# A nanobody on the loops of an EF-hand protein

Let's begin with the surface the binder covered. It was mostly loop, with aromatic and acidic side chains, bordered by a little helix and strand. It belonged to an EF-hand domain-containing protein from Pseudomonadota, of which we may have only one domain here.

The target: MKTYEGKRSIDGLLVTVDGRPLPEHYEVKQFTSWGFEWTYEGTSPQQLALAILYDHLGDKERAIRLSEPFMKKIVADMDNDWTLTAEEIDAALREIGRK

The starting nanobody: QVQLQESGGGLVQAGGSLRLSCAASGSIFNILLMGWYRQAPGKEREFVATINDRGRTFYADSVKGRFTISRDNAKNTVYLQMNSLKPEDTAVYYCAVVDYDYRDGGTDQYYWGQGTQVTVSS

A model of the two together, with the target as the first chain:
């Protein structure tokens, strides 16, 4: 079971998947040049949503399409330190799809 | 470009209070996040508090219950009310702002202030 984690640190925001750095995945879609952010709705938080979804789903088109609603539902509401499991991602996506 | 000016720092005795201000000026479009970080001598800069564009606040555990962040959108200014100050709060406090520049496809833009010294004596 994959676990994504984020910490707000001095040298930038550290985001990992199972302890390894999560790439920004600009090659899939670039929403920002400033890297990841969270706790608000914006293009850096959308980049984080994209990176999580692409890593989780393995599907470029779905990750791009779902990045905005996932950002609004999950990333914008994160605390400064957060964890997110694959199960929580799937639950969020089911709720986004119902609407 | 956005310019950030911090003020309100100084020397205060333990148990005292200070109020920091940071005014943003220049080419401002839509400020999404404002916040404060701090750096003590010989330590890494650490997160203190942020407030987003909907007024939700986020705090480091070390300051919860003692510090309150607020913003005045008409003045593009963020404040940090620091109560029950401890010597461990001694640091340079930096303002940070995220502004959304909607021109040319729109992206977040990050700005940092120069810092203001807070010194808490025993």
């Amino acid at each position: 079971m994959k676990t994504y984690e984020g910490k707000r640190s001095i040298d930038g925001l550290l985001v990992t998947v199972d302890g390894r750095p999560l790439p920004e995945h600009y090659e899939v879609k670039q929403f920002t040049s400033w890297g990841f952010e969270w706790t608000y709705e914006g293009t850096s938080p959308q980049q984080l949503a994209l990176a999580i979804l692409y890593d989780h789903l393995g599907d470029k088109e779905r990750a791009i399409r779902l990045s905005e609603p996932f950002m609004k539902k999950i990333v914008a509401d994160m605390d400064n330190d957060w964890t997110l499991t694959a199960e929580e991602i799937d639950a969020a996506l089911r709720e986004i799809g119902r609407k | 470009q956005v310019q950030l000016q911090e003020s309100g720092g100084g020397l205060v005795q333990a148990g005292g209070s200070l109020r920091l201000s940071c005014a943003a000026s220049g080419s401002i479009f839509n400020i999404l996040l404002m916040g404060w970080y701090r750096q003590a001598p010989g330590k890494e800069r650490e997160f203190v508090a942020t407030i987003n564009d909907r007024g939700r606040t986020f705090y480091a555990d070390s300051v919860k219950g003692r510090f309150t962040i607020s913003r005045d959108n008409a003045k593009n200014t963020v404040y940090l009310q620091m109560n029950s100050l401890k010597p461990e709060d001694t640091a340079v406090y930096y303002c940070a702002v995220v502004d959304y520049d909607y021109r040319d496809g729109g992206t977040d833009q990050y700005y940092w202030g120069q810092g203001t010294q807070v010194t808490v004596s025993s």

Every structure and binding outcome you will hear about was computed, and none was measured. Numbering runs sequentially along each chain, without an antibody scheme. A script chose the swaps, all in the binder, and each step was compared with the best so far, the working design.

## The loops around the target's Tyr40

At the start, the binder's Leu32 and Leu33 in CDR1, with Val98, Asp108 and Tyr110 in CDR3, surrounded the target's Tyr40. CDR2 reached the target's Thr39, Glu41 and Asp77.

The first step was Arg54Lys, in CDR2, and predicted binding improved. Arginine had formed a salt bridge with the target's Glu41, whereas lysine, shorter but still positive, held no steady contact. Hydrogen bonds appeared elsewhere, from the binder's Arg45 backbone, Tyr59 backbone and Tyr110 to the target's Asp11, Asn80 and Glu37, respectively. Perhaps the nanobody had settled differently. This became the working design.

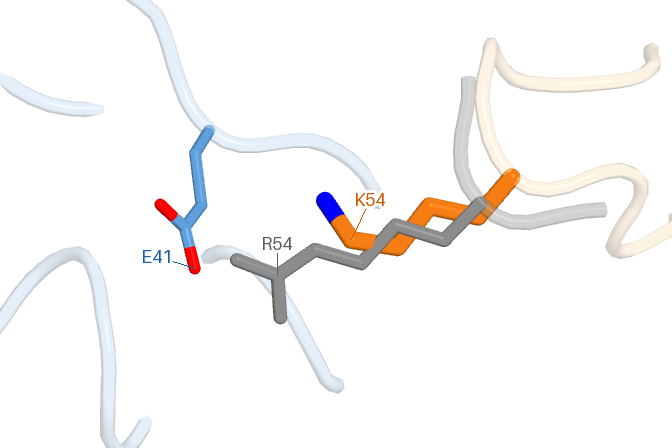
Arg54Lys beside Glu41, with the old side chain gray, the new one orange and target residues blue, as in every close-up. The close-ups each come from a single predicted structure, whose polar contacts are dashed; the text follows the consensus of the predictions, so the two can differ.

Once Tyr100Phe was introduced in CDR3, the modelled interaction weakened. Tyrosine had no steady partner, and phenylalanine only grazed the target's Thr43. The backbone bonds to the target's Asp11 and Asn80 disappeared, though the local contacts don't tell us why removing a hydroxyl should do that. Tyr100 stayed.

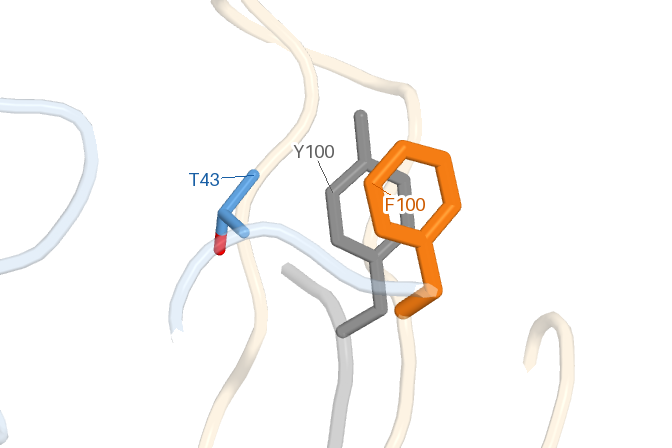
Tyr100Phe near the target's Thr43.

The outcome of Val98Thr, also in CDR3, was a predicted loss of binding. Both residues rested against the target's Tyr40, but the hydrogen bonds to its Asn80 and Glu37 went. Threonine has a hydroxyl where valine has a methyl, which probably suited this aromatic neighbourhood less well. Valine was kept.

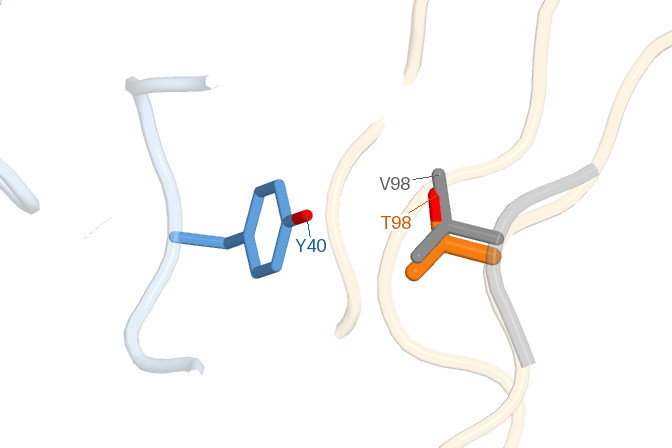
Val98Thr against the target's Tyr40.

Next to the working design, Leu33Val/Arg56His/Val98Phe was predicted to bind far worse. It shrank one contact with the target's Tyr40, enlarged another, and put a mostly neutral histidine where CDR2's Arg56 had salt bridges to the target's Asp77 and Asp79. Any of these could have hurt. The variant could not be placed reliably, so there were no new contacts to read, and it was dropped.

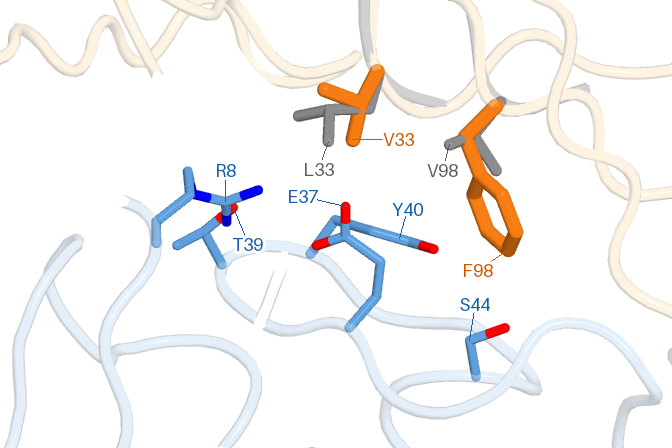
Leu33Val and Val98Phe laid onto the earlier pose, with the target's Arg8, Glu37, Thr39, Tyr40 and Ser44.

## CDR3 and its neighbours

For Asp108Pro, the prediction was much weaker binding, with no dependable pose. This CDR3 aspartate had hydrogen-bonded to the target's Tyr40, Thr43 and Ser44, while its backbone engaged the target's Trp34 and Thr43. Notice that Thr43 and Ser44 begin a helix, where exposed backbone NH groups welcome a carboxylate. Proline lacks both the carboxylate and its own backbone NH, so it probably dismantled this network. Aspartate remained.

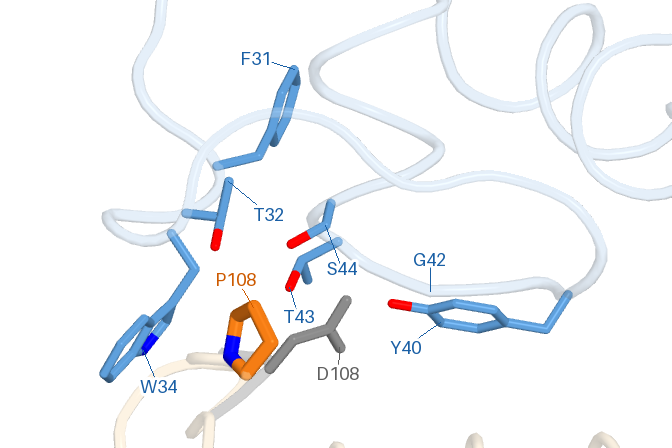
Asp108Pro laid onto the earlier pose, among target residues including Trp34, Tyr40, Thr43 and Ser44.

With Leu33Lys/Phe58Leu/Tyr100Trp, computed binding fell sharply, and the variant was set aside. A charge replaced the leucine against the target's Tyr40, CDR2 lost the ring lying on the target's Thr39, and position 100 grew bulkier. Burying lysine is costly, but without a trustworthy pose or separate swaps, that was only a suspicion.

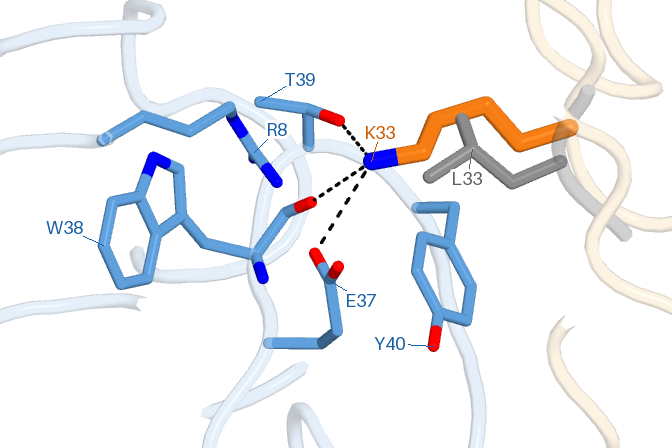
Leu33Lys near the target's Glu37, Trp38, Thr39 and Tyr40.

Arg56Lys/Asp108Ser/Tyr110Met brought a large predicted loss too, and left the placement uncertain. Lysine kept the charge facing the target's aspartates, but with less reach. Serine offered a hydroxyl in place of the well-connected carboxylate, and methionine removed the ring beside the target's Trp34 and Glu37. We can't divide the blame from this step, and the working design stood.

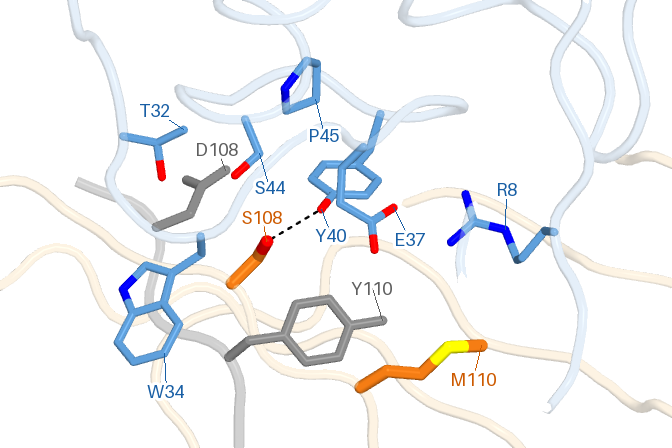
Asp108Ser and Tyr110Met near the target's Trp34, Glu37, Tyr40 and Ser44.

Leu32Asn/Tyr100Gln/Asp108Trp was also expected to bind far worse, and was discarded without a credible pose. Asparagine made a contact with the target's Tyr40 polar, and glutamine replaced a ring with no steady partner. Tryptophan seemed an awkward substitute for a small hydrogen-bond acceptor, though it wasn't tested alone.

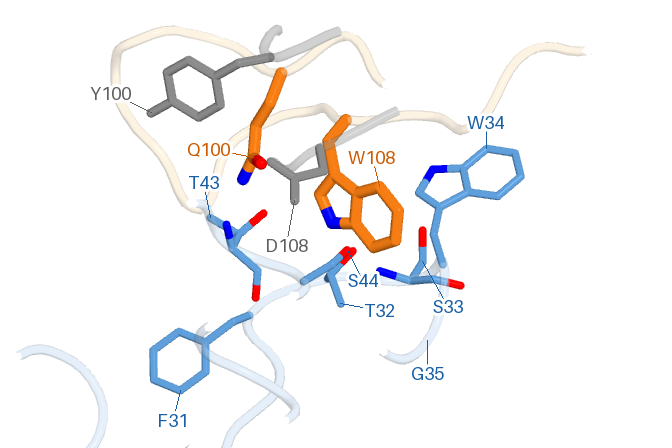
Asp108Trp and Tyr100Gln laid onto the earlier pose, near the target's Trp34, Thr43 and Ser44.

## Across the three CDRs

For Leu32Tyr/Arg56Tyr/Phe58Tyr, modelled binding dropped steeply. The tyrosines added bulk by the target's Tyr40, removed the positive charge facing its Asp77 and Asp79, and added a hydroxyl near its Thr39. Losing the salt bridges was a plausible cause, but no firm pose emerged to check it against. None was kept.

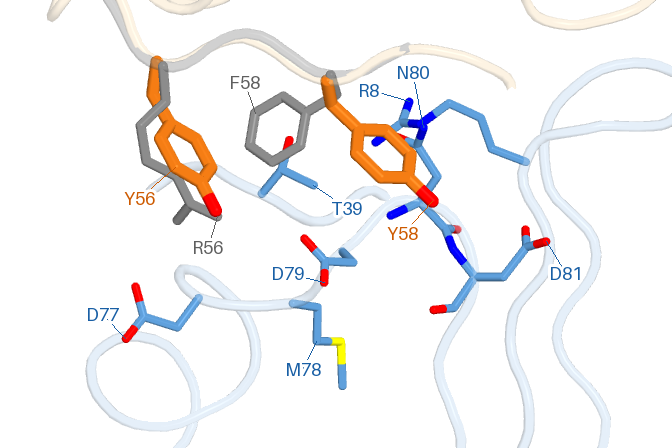
Arg56Tyr and Phe58Tyr laid onto the earlier pose, near the target's Thr39, Asp77, Asp79 and Asn80.

Once Asn52Gln/Tyr100Leu/Tyr110Thr went in, the predicted interaction weakened greatly. CDR2's Asn52 had hydrogen-bonded to the backbone of the target's Thr39, and the longer glutamine may have overshot. Position 100 lost its ring, and threonine may have been too short to cover the target's Trp34. The pose was unresolved, and we leave this variant behind.

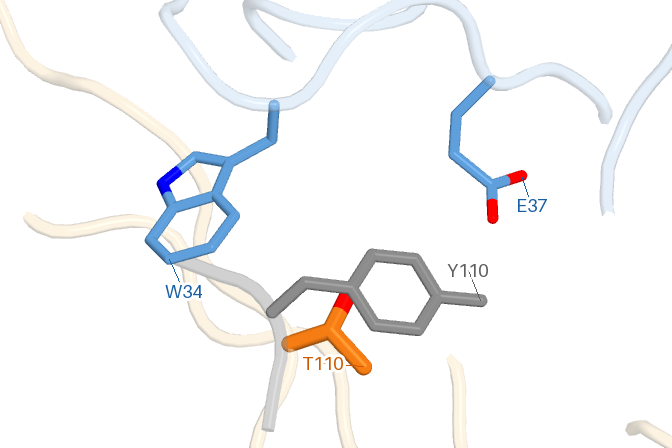
Tyr110Thr beside the target's Trp34 and Glu37.

The result of Leu32Ile/Thr50Ile/Asp108Leu was a major loss of computed binding, again without a usable pose. Isoleucines changed the branching beside the target's Tyr40 and replaced a CDR2 threonine that just brushed its Arg8. Leucine roughly resembles aspartate in shape, but its side chain cannot hydrogen-bond, making it my main suspect. The working design held.

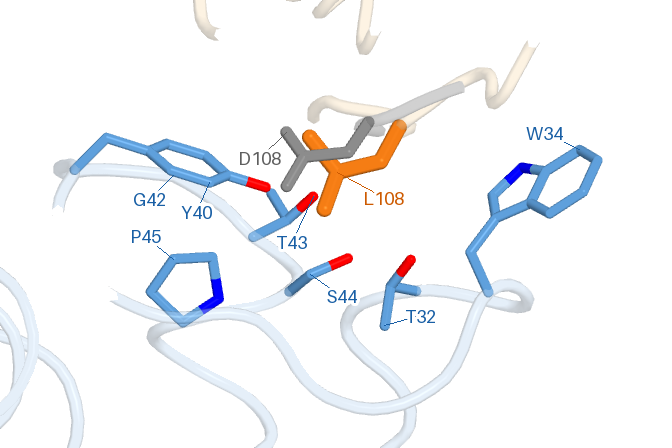
Asp108Leu laid onto the earlier pose, near the target's Trp34, Tyr40, Thr43 and Ser44.

Leu32Phe/Tyr59His/Gln109Val was predicted to bind much less well, and was dropped. Phenylalanine might have crowded the target's Tyr40. But CDR2's Tyr59 had bonded to the target's Asn80 through backbone, which histidine retains, and CDR3's Gln109 had only skimmed the target's Trp34. With the placement in doubt, the cause stayed open.

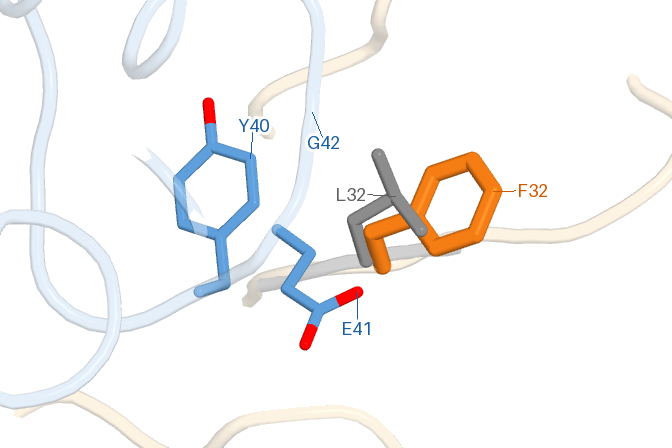
Leu32Phe laid onto the earlier pose, beside the target's Tyr40, Glu41 and Gly42.

For Leu32Glu/Arg56Pro/Tyr110Asn, the forecast was far weaker binding, with no settled pose. Glutamate brought negative charge near the target's Glu41, proline removed the partner of its Asp77 and Asp79, and asparagine offered little cover for its Trp34. Each looked unhelpful, and none carried forward.

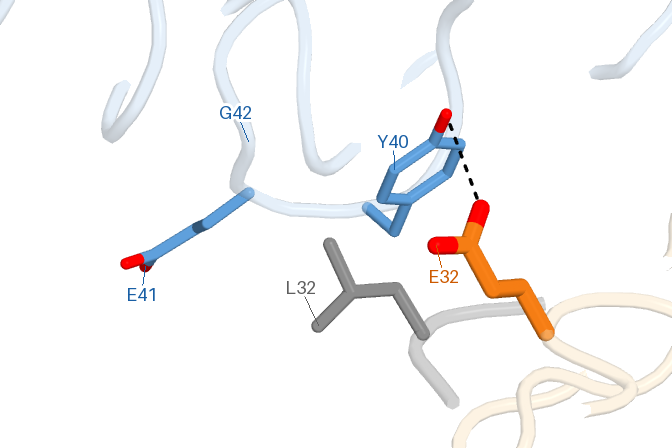
Leu32Glu beside the target's Tyr40, Glu41 and Gly42.

With Ile28Thr/Asp53Ser/Lys54Ser, the modelled interaction deteriorated badly and could no longer be located with confidence. Yet none of these CDR1 and CDR2 residues had steadily touched the target, so the contacts don't explain it. Loop shape may have mattered. The working design was unchanged.

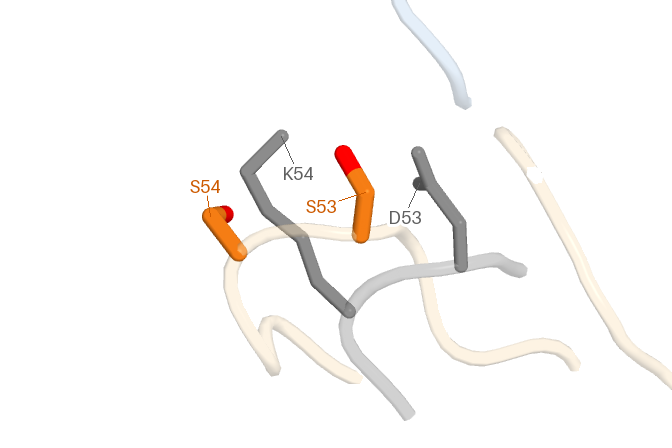
Lys54Ser and Asp53Ser, with no target residue close enough to be drawn.

## Beside the target's Thr39, Trp34 and Tyr40

Phe58Leu on its own gave a predicted loss of binding. Leucine still touched the target's Thr39 and added its Asp79, while the binder's Arg56 gained contacts with the target's Asp77 and Met78. However, the backbone bonds to the target's Asp11 and Asn80 vanished. The flat ring may have held this edge in better register, and it stayed.

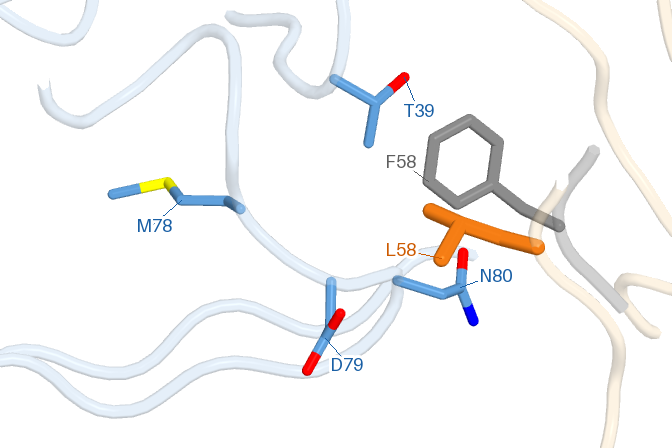
Phe58Leu near the target's Thr39, Met78, Asp79 and Asn80.

Against the working design, Tyr110Met alone was predicted to bind better. Methionine kept the contact with the target's Trp34, giving up its Glu37, and the backbone bond to its Asp11 also went. In exchange, the binder's Val98 reached Trp34, and Asp108 gained packing and another hydrogen bond there. A flexible side chain perhaps let CDR3 close around that ring. The swap was kept, and it suggests that the earlier triple containing it suffered from the accompanying changes.

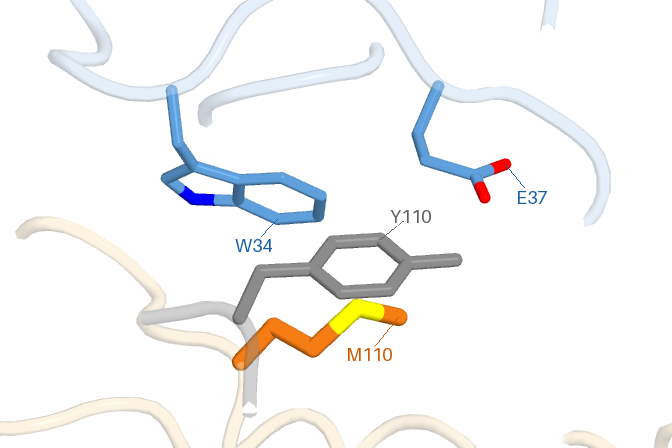
Tyr110Met beside the target's Trp34 and Glu37.

For Leu32Lys/Tyr59Met/Gly106Ile, computed binding improved, and all three were adopted. Lysine still lay against the target's Tyr40, presumably through its hydrocarbon stem. Methionine preserved the backbone bond to the target's Asn80, and isoleucine in CDR3, like glycine, merely grazed its Thr43. The binder's Phe58, Tyr100 and Asp108 gained packing against the target's Asp79, Gly42 and Ser44, respectively. No single swap can take the credit.

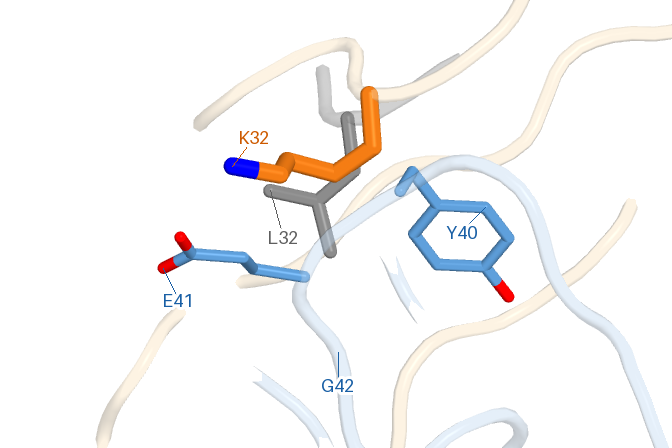
Leu32Lys beside the target's Tyr40, Glu41 and Gly42.

## What this surface wants

The best design carried Leu32Lys/Arg54Lys/Tyr59Met/Gly106Ile/Tyr110Met. It was predicted to bind far better than the start, with a confidently modelled interface in which Lys54 now formed a salt bridge with the target's Glu41.

Its sequence: QVQLQESGGGLVQAGGSLRLSCAASGSIFNIKLMGWYRQAPGKEREFVATINDKGRTFMADSVKGRFTISRDNAKNTVYLQMNSLKPEDTAVYYCAVVDYDYRDGITDQMYWGQGTQVTVSS

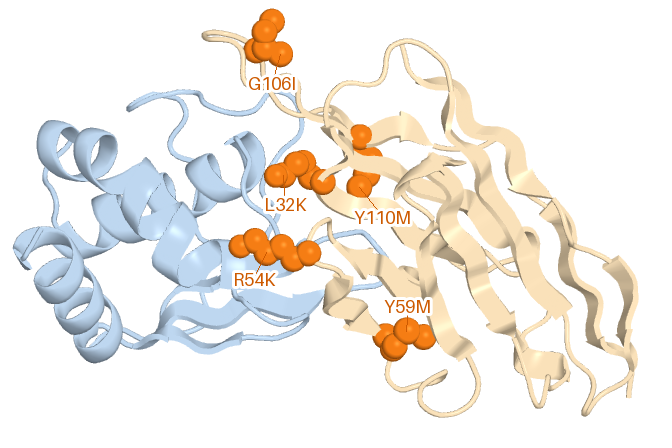
The final complex, with the target pale blue, the binder pale orange and side chains that differ from the start as orange spheres.

So what do the predictions favor? At the centre, they favor aspartate at binder position 108, bonding to the target's Trp34, Tyr40, Thr43 and Ser44. Around the two target rings, they favor nonpolar surface from Leu33, Val98 and a flexible Met110, with position 32 accepting leucine or lysine. The binder's Phe58 suited the target's Thr39, and tyrosine beat phenylalanine at 100.

Toward the edges, they favor keeping the binder's Arg56 opposite the target's acidic pair, Lys54 near its Glu41, and Asn52 on its Thr39 backbone, although positions 52 and 56 were only changed in combinations. The backbone bond from binder position 59 to the target's Asn80 accompanied every improvement.

They argue against proline at 108, threonine at 98 and leucine at 58, and every variant that replaced Asp108 or Arg56 fared far worse. They also counsel care with residues that seem to touch nothing, since changing those was enough to lose predicted binding.